# Shaping a minibinder for a cyanobacterial anti-sigma factor antagonist

The target is an anti-sigma factor antagonist from Cyanobacteriota, possibly one domain of a longer protein. Its binding site is mostly helical, with hydrophobic side chains bordered by polar and charged ones.

Target sequence: MLTNLASPEISLVRLQGEFNASNAAALQTQLTSVVQSSIPSTVLVDMEKVNFLDSAGLMALVSAMSLAHRLNRRFSLCGVSPSIRIIFEITQLDRVFELFETRAEFEALLS

Starting binder, 84 residues: SREREVREFLEEFAEDSRYIRRLLRRGGSADEIRRYLIRFLRDYIANLRWMLDNQDLSDRVRRFLERQVERQEARLERLERLGQ

Here is the predicted structure of the unmutated complex.
Amino acid sequence: MLTNLASPEISLVRLQGEFNASNAAALQTQLTSVVQSSIPSTVLVDMEKVNFLDSAGLMALVSAMSLAHRLNRRFSLCGVSPSIRIIFEITQLDRVFELFETRAEFEALLS
Amino acid sequence: SREREVREFLEEFAEDSRYIRRLLRRGGSADEIRRYLIRFLRDYIANLRWMLDNQDLSDRVRRFLERQVERQEARLERLERLGQ
């Protein structure tokens, strides 16, 4: 039976709204704090409710990912909307971030 | 024509982005797309350089950002030339 499988520990961050130069520093602080304090080796950032992201907001994600790499922690994003995906495509950061279409897709790989 | 030259160069971005590809197929203004990309790339390159100079990056991220500065500066220069 599958009912008592141990869940892998994941630090989940759910972002929402808009991220730009006015709040990128706060975003970076939030994400790096989660990465630094994470007991689980995996940080998952759920972006399903993010509706705007410019290059300043994107750099906050890069900074958090870079810190996670130095700490040997997995850093993944999920739920990036089509309009936000464009930013990852133009910057080619879709080649360096681990991206999943949905949280369920990410969780399926853990099973 | 300049419009056609700009559209042809924007095909490189269309390889990377389904959104840009869709805009070009719909006959959107190539010059408007060009101006948007110039503004965006200037910000992105400035942010990349700031990161490289001011943050302690992992080796993988540092190498990626260095390649992106080179690539995106070349793209920006070409976009700016096409509008002259």
């Amino acid at each position: 039976m599958l009912t008592n499988l141990a869940s892998p520990e994941i630090s989940l961050v759910r972002l929402q709204g808009e991220f730009n130069a006015s709040n990128a520093a706060a975003l970076q602080t939030q994400l790096t704090s989660v990465v630094q304090s994470s007991i689980p080796s995996t940080v998952l950032v759920d972006m399903e409710k993010v509706n705007f992201l410019d290059s300043a907001g994107l750099m906050a994600l890069v900074s958090a990912m870079s810190l996670a790499h130095r700490l040997n922690r997995r850093f993944s994003l999920c739920g990036v909307s089509p309009s936000i995906r464009i930013i990852f495509e133009i910057t080619q950061l879709d080649r360096v971030f681990e991206l999943f279409e949905t949280r369920a897709e990410f969780e399926a790989l853990l099973s | 024509s300049r419009e056609r030259e700009v559209r042809e160069f924007l095909e490189e971005f269309a390889e990377d982005s389904r959104y840009i590809r869709r805009l070009l197929r719909r006959g959107g203004s190539a010059d408007e797309i060009r101006r948007y990309l110039i503004r965006f790339l200037r910000d992105y390159i400035a942010n990349l350089r700031w990161m490289l100079d001011n943050q302690d990056l992992s080796d993988r991220v540092r190498r990626f950002l260095e390649r992106q500065v080179e690539r995106q500066e070349a793209r920006l220069e070409r976009l700016e030339r096409l509008g002259q």

One side of the site runs from target D54 to R70, and the other from target P82 to V96. The binder meets them mainly with its third and fourth helices and nearby loops. Below, target residues are labelled as such, and all others belong to the binder.

Every structure and outcome here is computed, and nothing has been measured in a lab. Each candidate carries replacements chosen by a script and is compared with the working design, the best so far.

## 1. L37→A/D43→R

Problem: In the third helix, L37 rests against target I90, while D43 grazes target S55. What happens with L37→A/D43→R?

Solution: The candidate ranks far worse and is dropped. No reliable binding pose emerges, so new contacts cannot be read. Alanine may leave a hydrophobic gap, or the long, positive arginine may fit poorly.

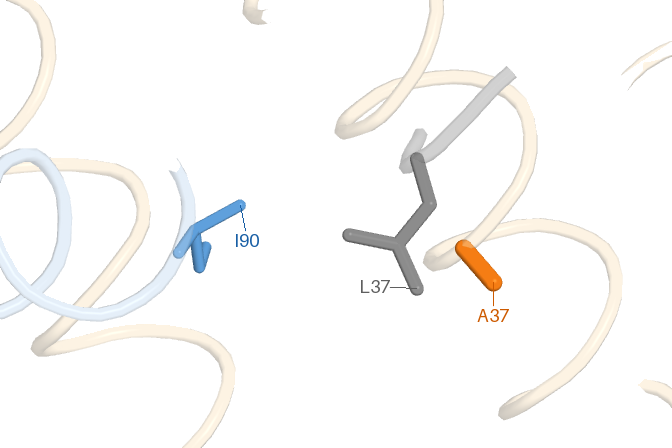
L37→A overlaid on the earlier pose near target I90, with the old side chain gray, the new one orange and the target blue. These views use one predicted model apiece and draw its polar contacts as dashes; the text follows the consensus of the predictions, so the two can differ.

## 2. Y44→L/L48→Q/F64→M

Problem: Y44 touches target S55, M59 and T91, hydrogen bonding to the last one's backbone. L48 meets target M59, and F64 covers target Q92, L93 and V96. How does Y44→L/L48→Q/F64→M fare?

Solution: It comes out behind in the prediction and is discarded. Q48 still reaches target M59, but L44 loses that contact and the hydrogen bond, while M64 leaves target Q92. Giving up both aromatic rings probably thins the packing.

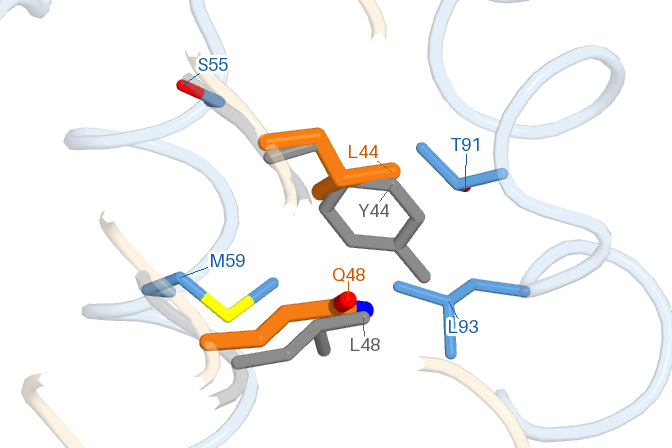
Y44→L/L48→Q with target S55, M59, T91 and L93.

## 3. A46→P/N47→D

Problem: A46 has no lasting target contact. N47 hydrogen bonds to target S55 and lies against target M59. What does A46→P/N47→D do?

Solution: The pair ranks better and enters the working design. D47 keeps the same partners, P46 makes no lasting contact, and S17 and I20 gain packing on target E89 and I86, respectively. Aspartate may accept the serine's hydrogen bond more readily, or proline may adjust the helix, but the contacts don't settle it.

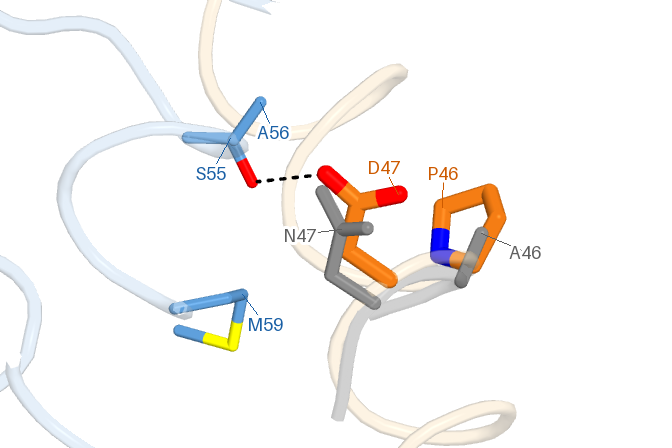
A46→P/N47→D with target S55, A56 and M59.

## 4. Y44→V/S58→T/Q68→G

Problem: Y44 now lies against target L58, M59 and T91. The backbone of S58 hydrogen bonds to target S66, and Q68 bonds to target Q92. Where does Y44→V/S58→T/Q68→G land?

Solution: It ranks worse, so the working design stands. V44 packs only against target I87, and both hydrogen bonds disappear. Valine is probably too short to stand in for tyrosine, and glycine may also loosen the fourth helix.

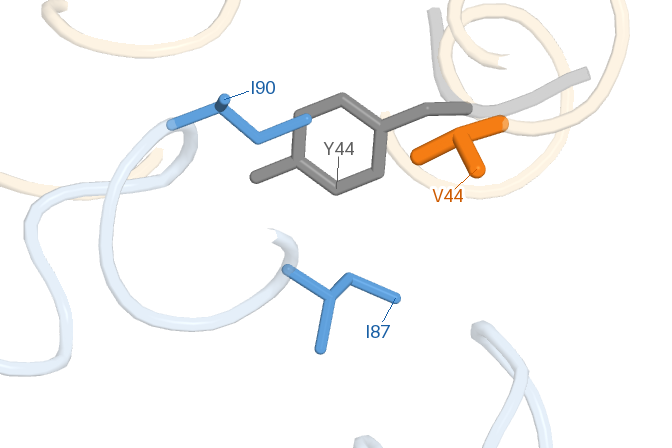
Y44→V with target I87 and I90, the old binder overlaid on the new pose.

## 5. R18→H/D47→T

Problem: R18 sits near another positive charge, target R85. D47 bonds to target S55 and touches target M59. What follows from R18→H/D47→T?

Solution: The combination is expected to reduce affinity and is set aside. H18 makes a backbone hydrogen bond to target E89, while T47 touches target S55 and M59 without bonding. D43 now bonds to target S55 but sits near the negative target D54. These mixed changes reveal no single cause.

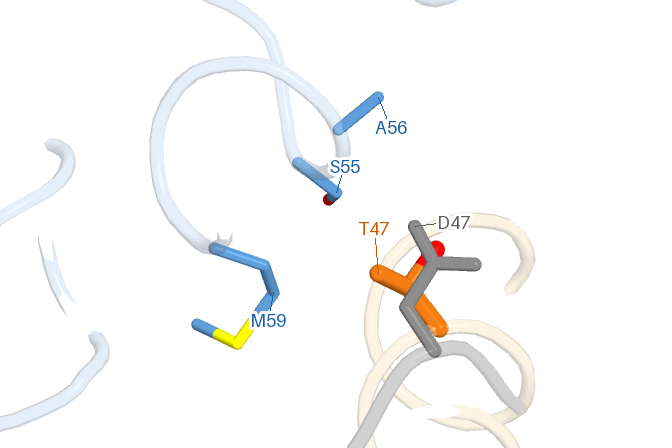
D47→T with target S55, A56 and M59.

## 6. R60→K/V61→G/F64→L

Problem: Along the fourth helix, R60 touches target H69, V61 touches target S66, and F64 covers target Q92, L93 and V96. How does R60→K/V61→G/F64→L compare?

Solution: This candidate falls far behind in the prediction and goes no further. None of the new residues holds a lasting target contact, and M51 loses target V62 and S63. Glycine may destabilize the start of the helix, though the three replacements cannot be judged separately.

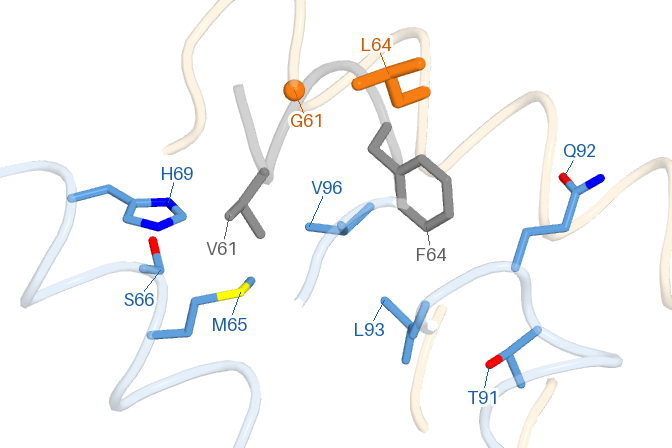
V61→G/F64→L with target M65, S66, H69, T91, Q92, L93 and V96.

## 7. F40→N/L48→Q

Problem: F40 nestles among target S55, I87, I90 and T91, while L48 only brushes target M59. What is the effect of F40→N/L48→Q?

Solution: The result ranks worse and is not kept. Q48 packs against target M59, but N40 retains only target I90. A small polar amide likely makes a poor substitute for a ring in this largely hydrophobic pocket.

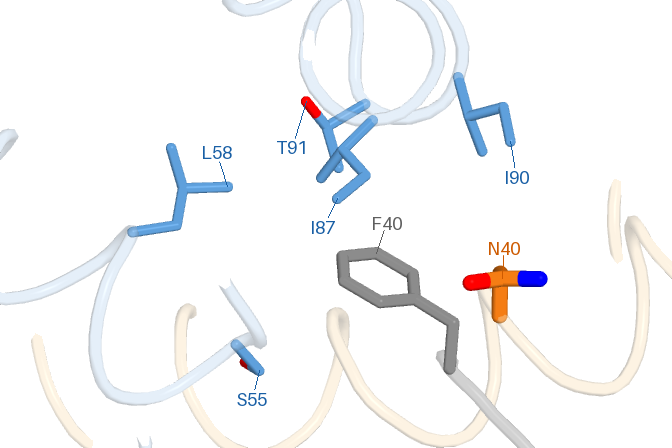
F40→N with target S55, L58, I87, I90 and T91.

## 8. E32→A/L57→I

Problem: E32 has no lasting target contact, and L57, in a loop, skims target S66 and R70. What comes of E32→A/L57→I?

Solution: The ranking is about the same, and the working design stays. A32 remains off the interface, I57 packs against target S66, and S58 gains a hydrogen bond to that serine. These peripheral adjustments appear to matter little.

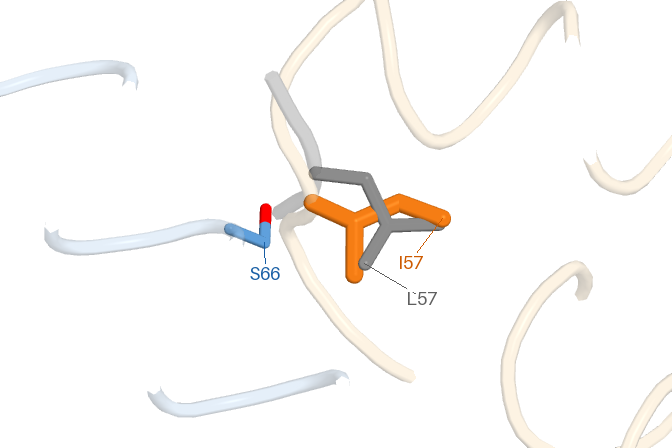
L57→I beside target S66.

## 9. R18→P/Y19→H

Problem: In the second helix, R18 is still close to the positive target R85, and Y19 leans on target I86. How does R18→P/Y19→H perform?

Solution: It is expected to enhance affinity and becomes the working design. P18 packs against target E89. H19 hydrogen bonds to that glutamate and lies against it and target P82, R85 and I86. Removing a charge repulsion, placing proline at a helix start where it often fits, and adding a polar bond could all contribute.

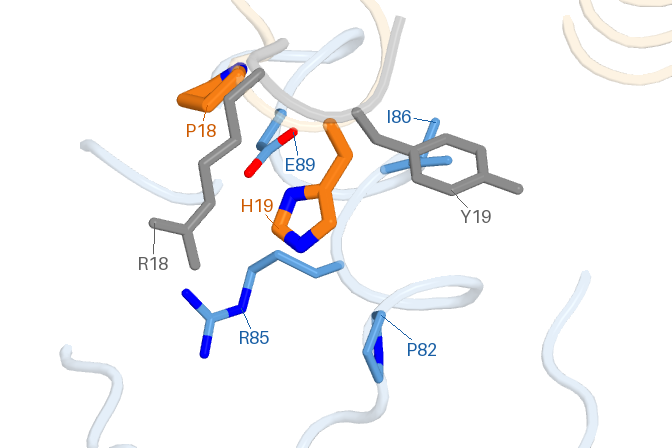
R18→P/Y19→H with target P82, R85, I86 and E89.

## 10. S17→Y/Y44→R

Problem: S17 touches and hydrogen bonds to target E89, while Y44 covers target L58, M59 and T91. What does the prediction make of S17→Y/Y44→R?

Solution: The candidate ranks far worse and is rejected, with no dependable pose to inspect. Arginine would bring a charge into a hydrophobic patch, and tyrosine might crowd the space that serine occupies. Either could be responsible.

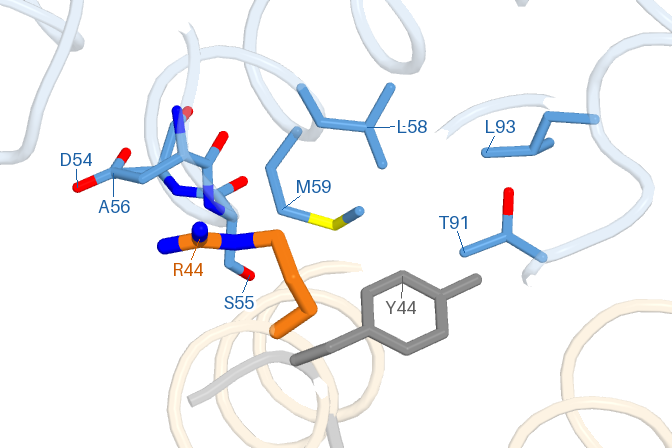
Y44→R overlaid on the earlier pose, with target D54, S55, A56, L58, M59, T91 and L93.

## 11. Q55→E/R60→E

Problem: Q55 hydrogen bonds to target S63, and R60 rests on target H69. What happens when Q55→E/R60→E makes both negative?

Solution: The prediction is essentially level, so neither replacement is adopted. E55 keeps its bond and adds one to target Q28, while E60 only grazes target H69. This edge of the interface seems tolerant of charge changes.

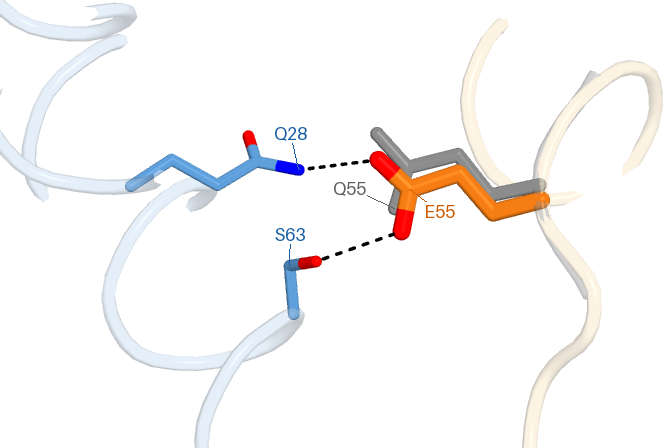
Q55→E with target Q28 and S63.

## 12. F64→L/Q72→E

Problem: F64 covers target Q92, L93 and V96, and Q72 hydrogen bonds to the backbone of target I90. How does F64→L/Q72→E rank?

Solution: It ranks worse and is left behind. L64 keeps target L93 and V96 but loses target Q92, and E72 loses its hydrogen bond. Glutamine can donate a hydrogen to a backbone carbonyl whereas charged glutamate cannot, which may explain the setback.

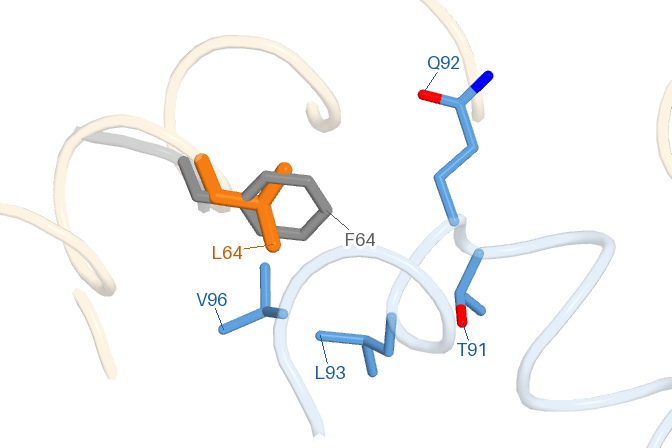
F64→L with target T91, Q92, L93 and V96.

## 13. L65→Q/Q68→D/R71→K

Problem: L65 brushes target V62 and L93. Q68 bonds to target Q92, which R71 touches only lightly. What does L65→Q/Q68→D/R71→K bring?

Solution: The trio comes out behind in the prediction and is dropped. K71 takes over the bond to target Q92, but D68 merely skims target T91, and Q65 only grazes target M59 and V62. Aspartate may be too short, and glutamine too polar for its hydrophobic neighbors.

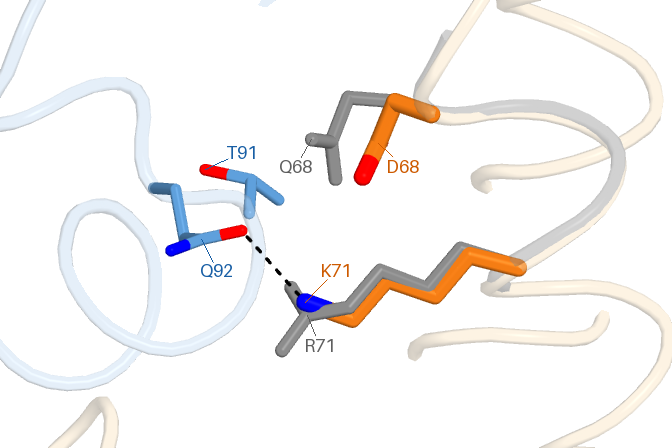
Q68→D/R71→K with target T91 and Q92.

## 14. R60→E/F64→L

Problem: R60 lies against target H69, and F64 against target Q92, L93 and V96. Both replacements in R60→E/F64→L have appeared before, so how do they behave together?

Solution: They rank about even with the working design, which is retained. E60 moves to target V96, and L64 keeps all of phenylalanine's partners. Leucine thus seems adequate here, suggesting that its companion replacements drove the losses in candidates 6 and 12.

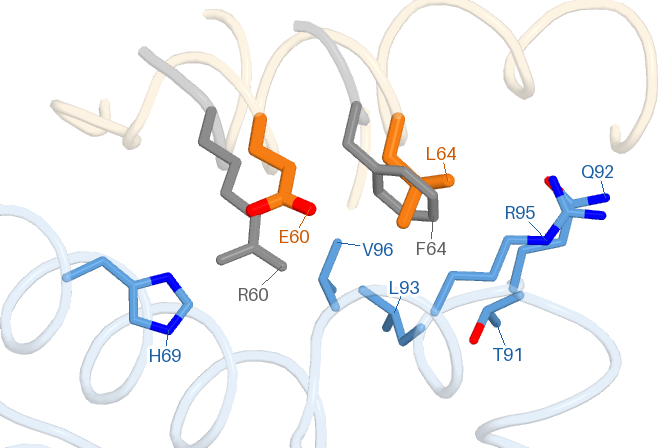
R60→E/F64→L with target H69, T91, Q92, L93, R95 and V96.

## 15. F40→M/L57→F

Problem: F40 sits among target S55, I87, I90 and T91, while L57 skims target S66 and R70. What is the outcome of F40→M/L57→F?

Solution: A large drop in affinity is expected, and the candidate is discarded. M40 keeps only target I87 and I90, F57 reaches target V62 and S66, and Y44 loses target M59 and T91. Methionine may lack the ring's shape, or the bulkier loop residue may disturb the central packing.

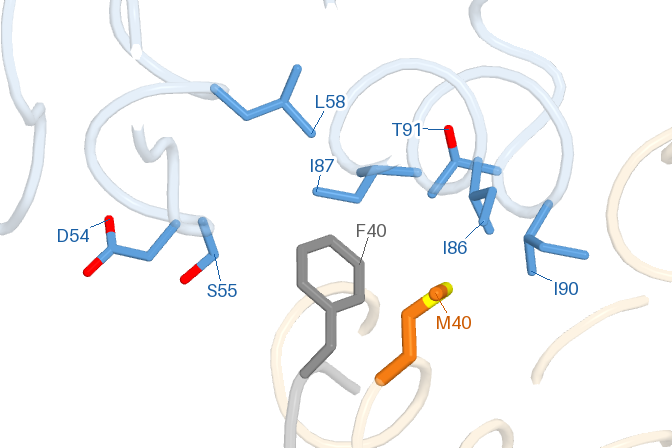
F40→M with target D54, S55, L58, I86, I87, I90 and T91.

## 16. S17→N/F40→D/V61→D

Problem: S17 bonds to target E89, F40 occupies its pocket beside target I87 and I90, and V61 touches target S66. Where does S17→N/F40→D/V61→D end up?

Solution: Far behind in the prediction, so it is not kept. The binder shifts, N17 bonds to the backbone of target E89, and D61 bonds to target S66 and H69. D40 holds only target I90. The new bonds probably cannot offset swapping a pocket-filling ring for a charge.

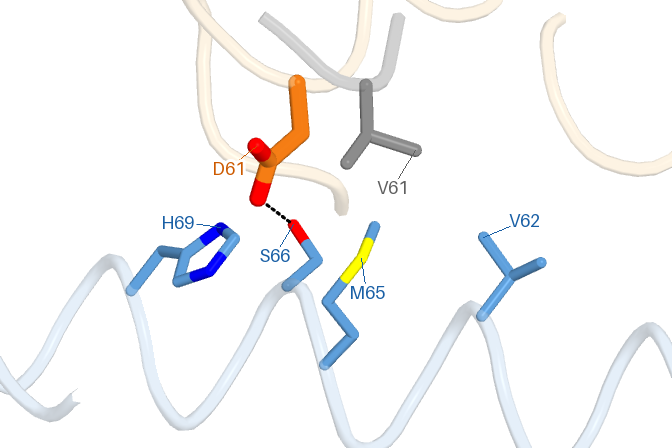
V61→D with target V62, M65, S66 and H69.

## 17. D47→E/M51→I

Problem: D47 bonds to target S55 and touches target M59. M51 spans target M59, V62 and S63. How does D47→E/M51→I compare?

Solution: Little change in affinity is expected, and the working design holds. E47 touches target S55 and A56 without the hydrogen bond, while I51 keeps target M59 and V62. That bond therefore looks dispensable, at least in this pairing.

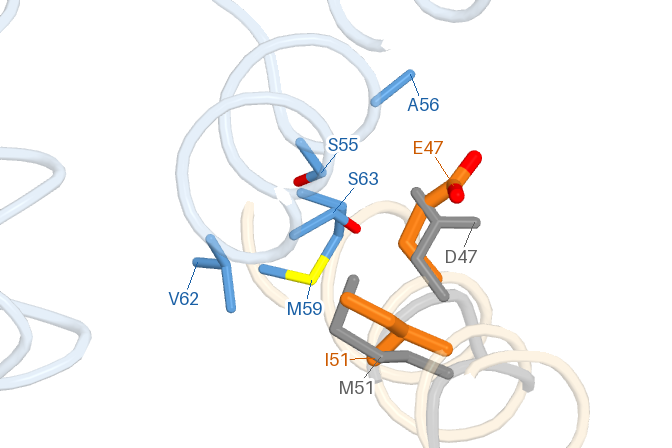
D47→E/M51→I with target S55, A56, M59, V62 and S63.

## 18. H19→I/Q68→H

Problem: H19 lies against target P82, R85, I86 and E89, hydrogen bonding to the glutamate. Q68 bonds to target Q92. What does H19→I/Q68→H do?

Solution: The pair ranks far worse and is rejected. I19 keeps the packing but cannot supply the side-chain hydrogen bond. H68 switches to the backbone of target T91, and Q72 loses its bond to target I90. Either lost bond, at position 19 or 72, could contribute.

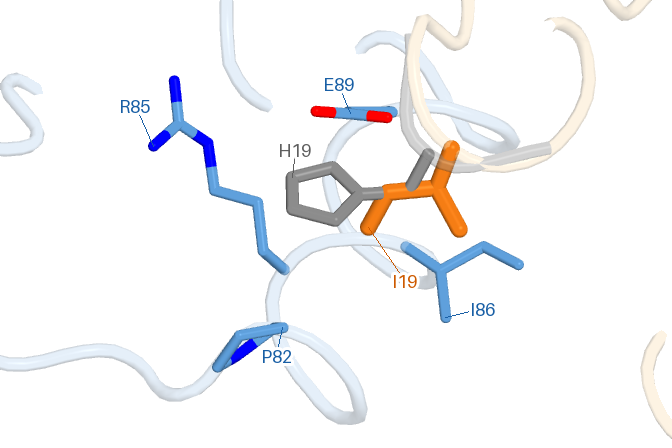
H19→I with target P82, R85, I86 and E89.

## 19. F13→I/F64→L/L65→F

Problem: F13 rests on target I90, F64 covers target Q92, L93 and V96, and L65 brushes target V62 and L93. How does F13→I/F64→L/L65→F fare?

Solution: It comes out ahead in the prediction and is adopted. I13 only grazes target I90, and L64 keeps target Q92 and L93. F65 packs against target M59, V62 and L93, while Y36 gains target I86, I87 and a bond to the backbone of target S83. The ring at 65 plausibly fills space that leucine left open, though its contribution is not isolated.

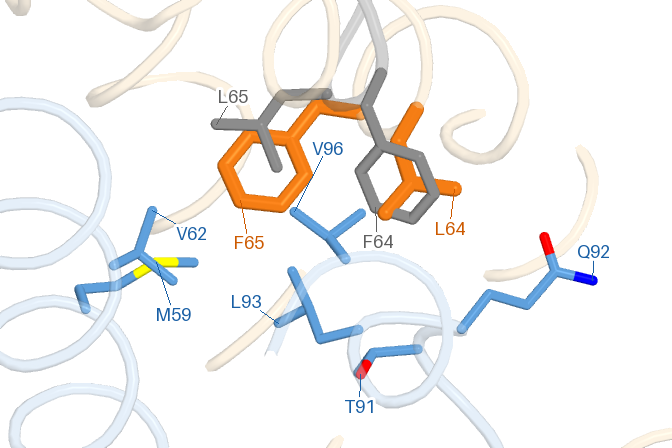
F64→L/L65→F with target M59, V62, T91, Q92, L93 and V96.

## What this target wants from a binder

The best design overall carries A46→P/N47→D, R18→P/Y19→H and F13→I/F64→L/L65→F. It ranks far better than the start, with a confidently predicted interface.

Final sequence: SREREVREFLEEIAEDSPHIRRLLRRGGSADEIRRYLIRFLRDYIPDLRWMLDNQDLSDRVRRLFERQVERQEARLERLERLGQ

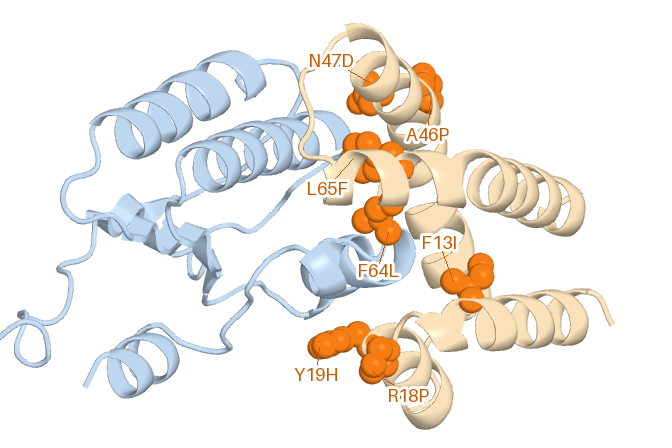
The final complex, with the target pale blue, the binder pale orange and side chains that differ from the start as orange spheres.

The predictions favor an aromatic center: F40 beside target I87, I90 and T91, Y44 over target L58 and M59, and F65 against target M59, V62 and L93. Y36 and L37 extend this hydrophobic surface, and leucine appears sufficient at 64.

Around that center, they favor polar side chains matched to specific partners. S17 and H19 bond to target E89, with an uncharged P18 between them. Q68, Q72 and R75 bond to the backbone of target T91 or I90, and D56 forms a salt bridge with target R70. Position 47, beside target S55, appears to take either acidic residue, while 55 and 60 tolerate glutamate.

The modelled results argue against giving up the ring at 40 or 44, putting glycine in the fourth helix, or removing the hydrogen bond donors at 19 and 72. Because every candidate combines replacements, these preferences remain inferences, best supported at 40 and 44, where every candidate that alters either position ranks worse.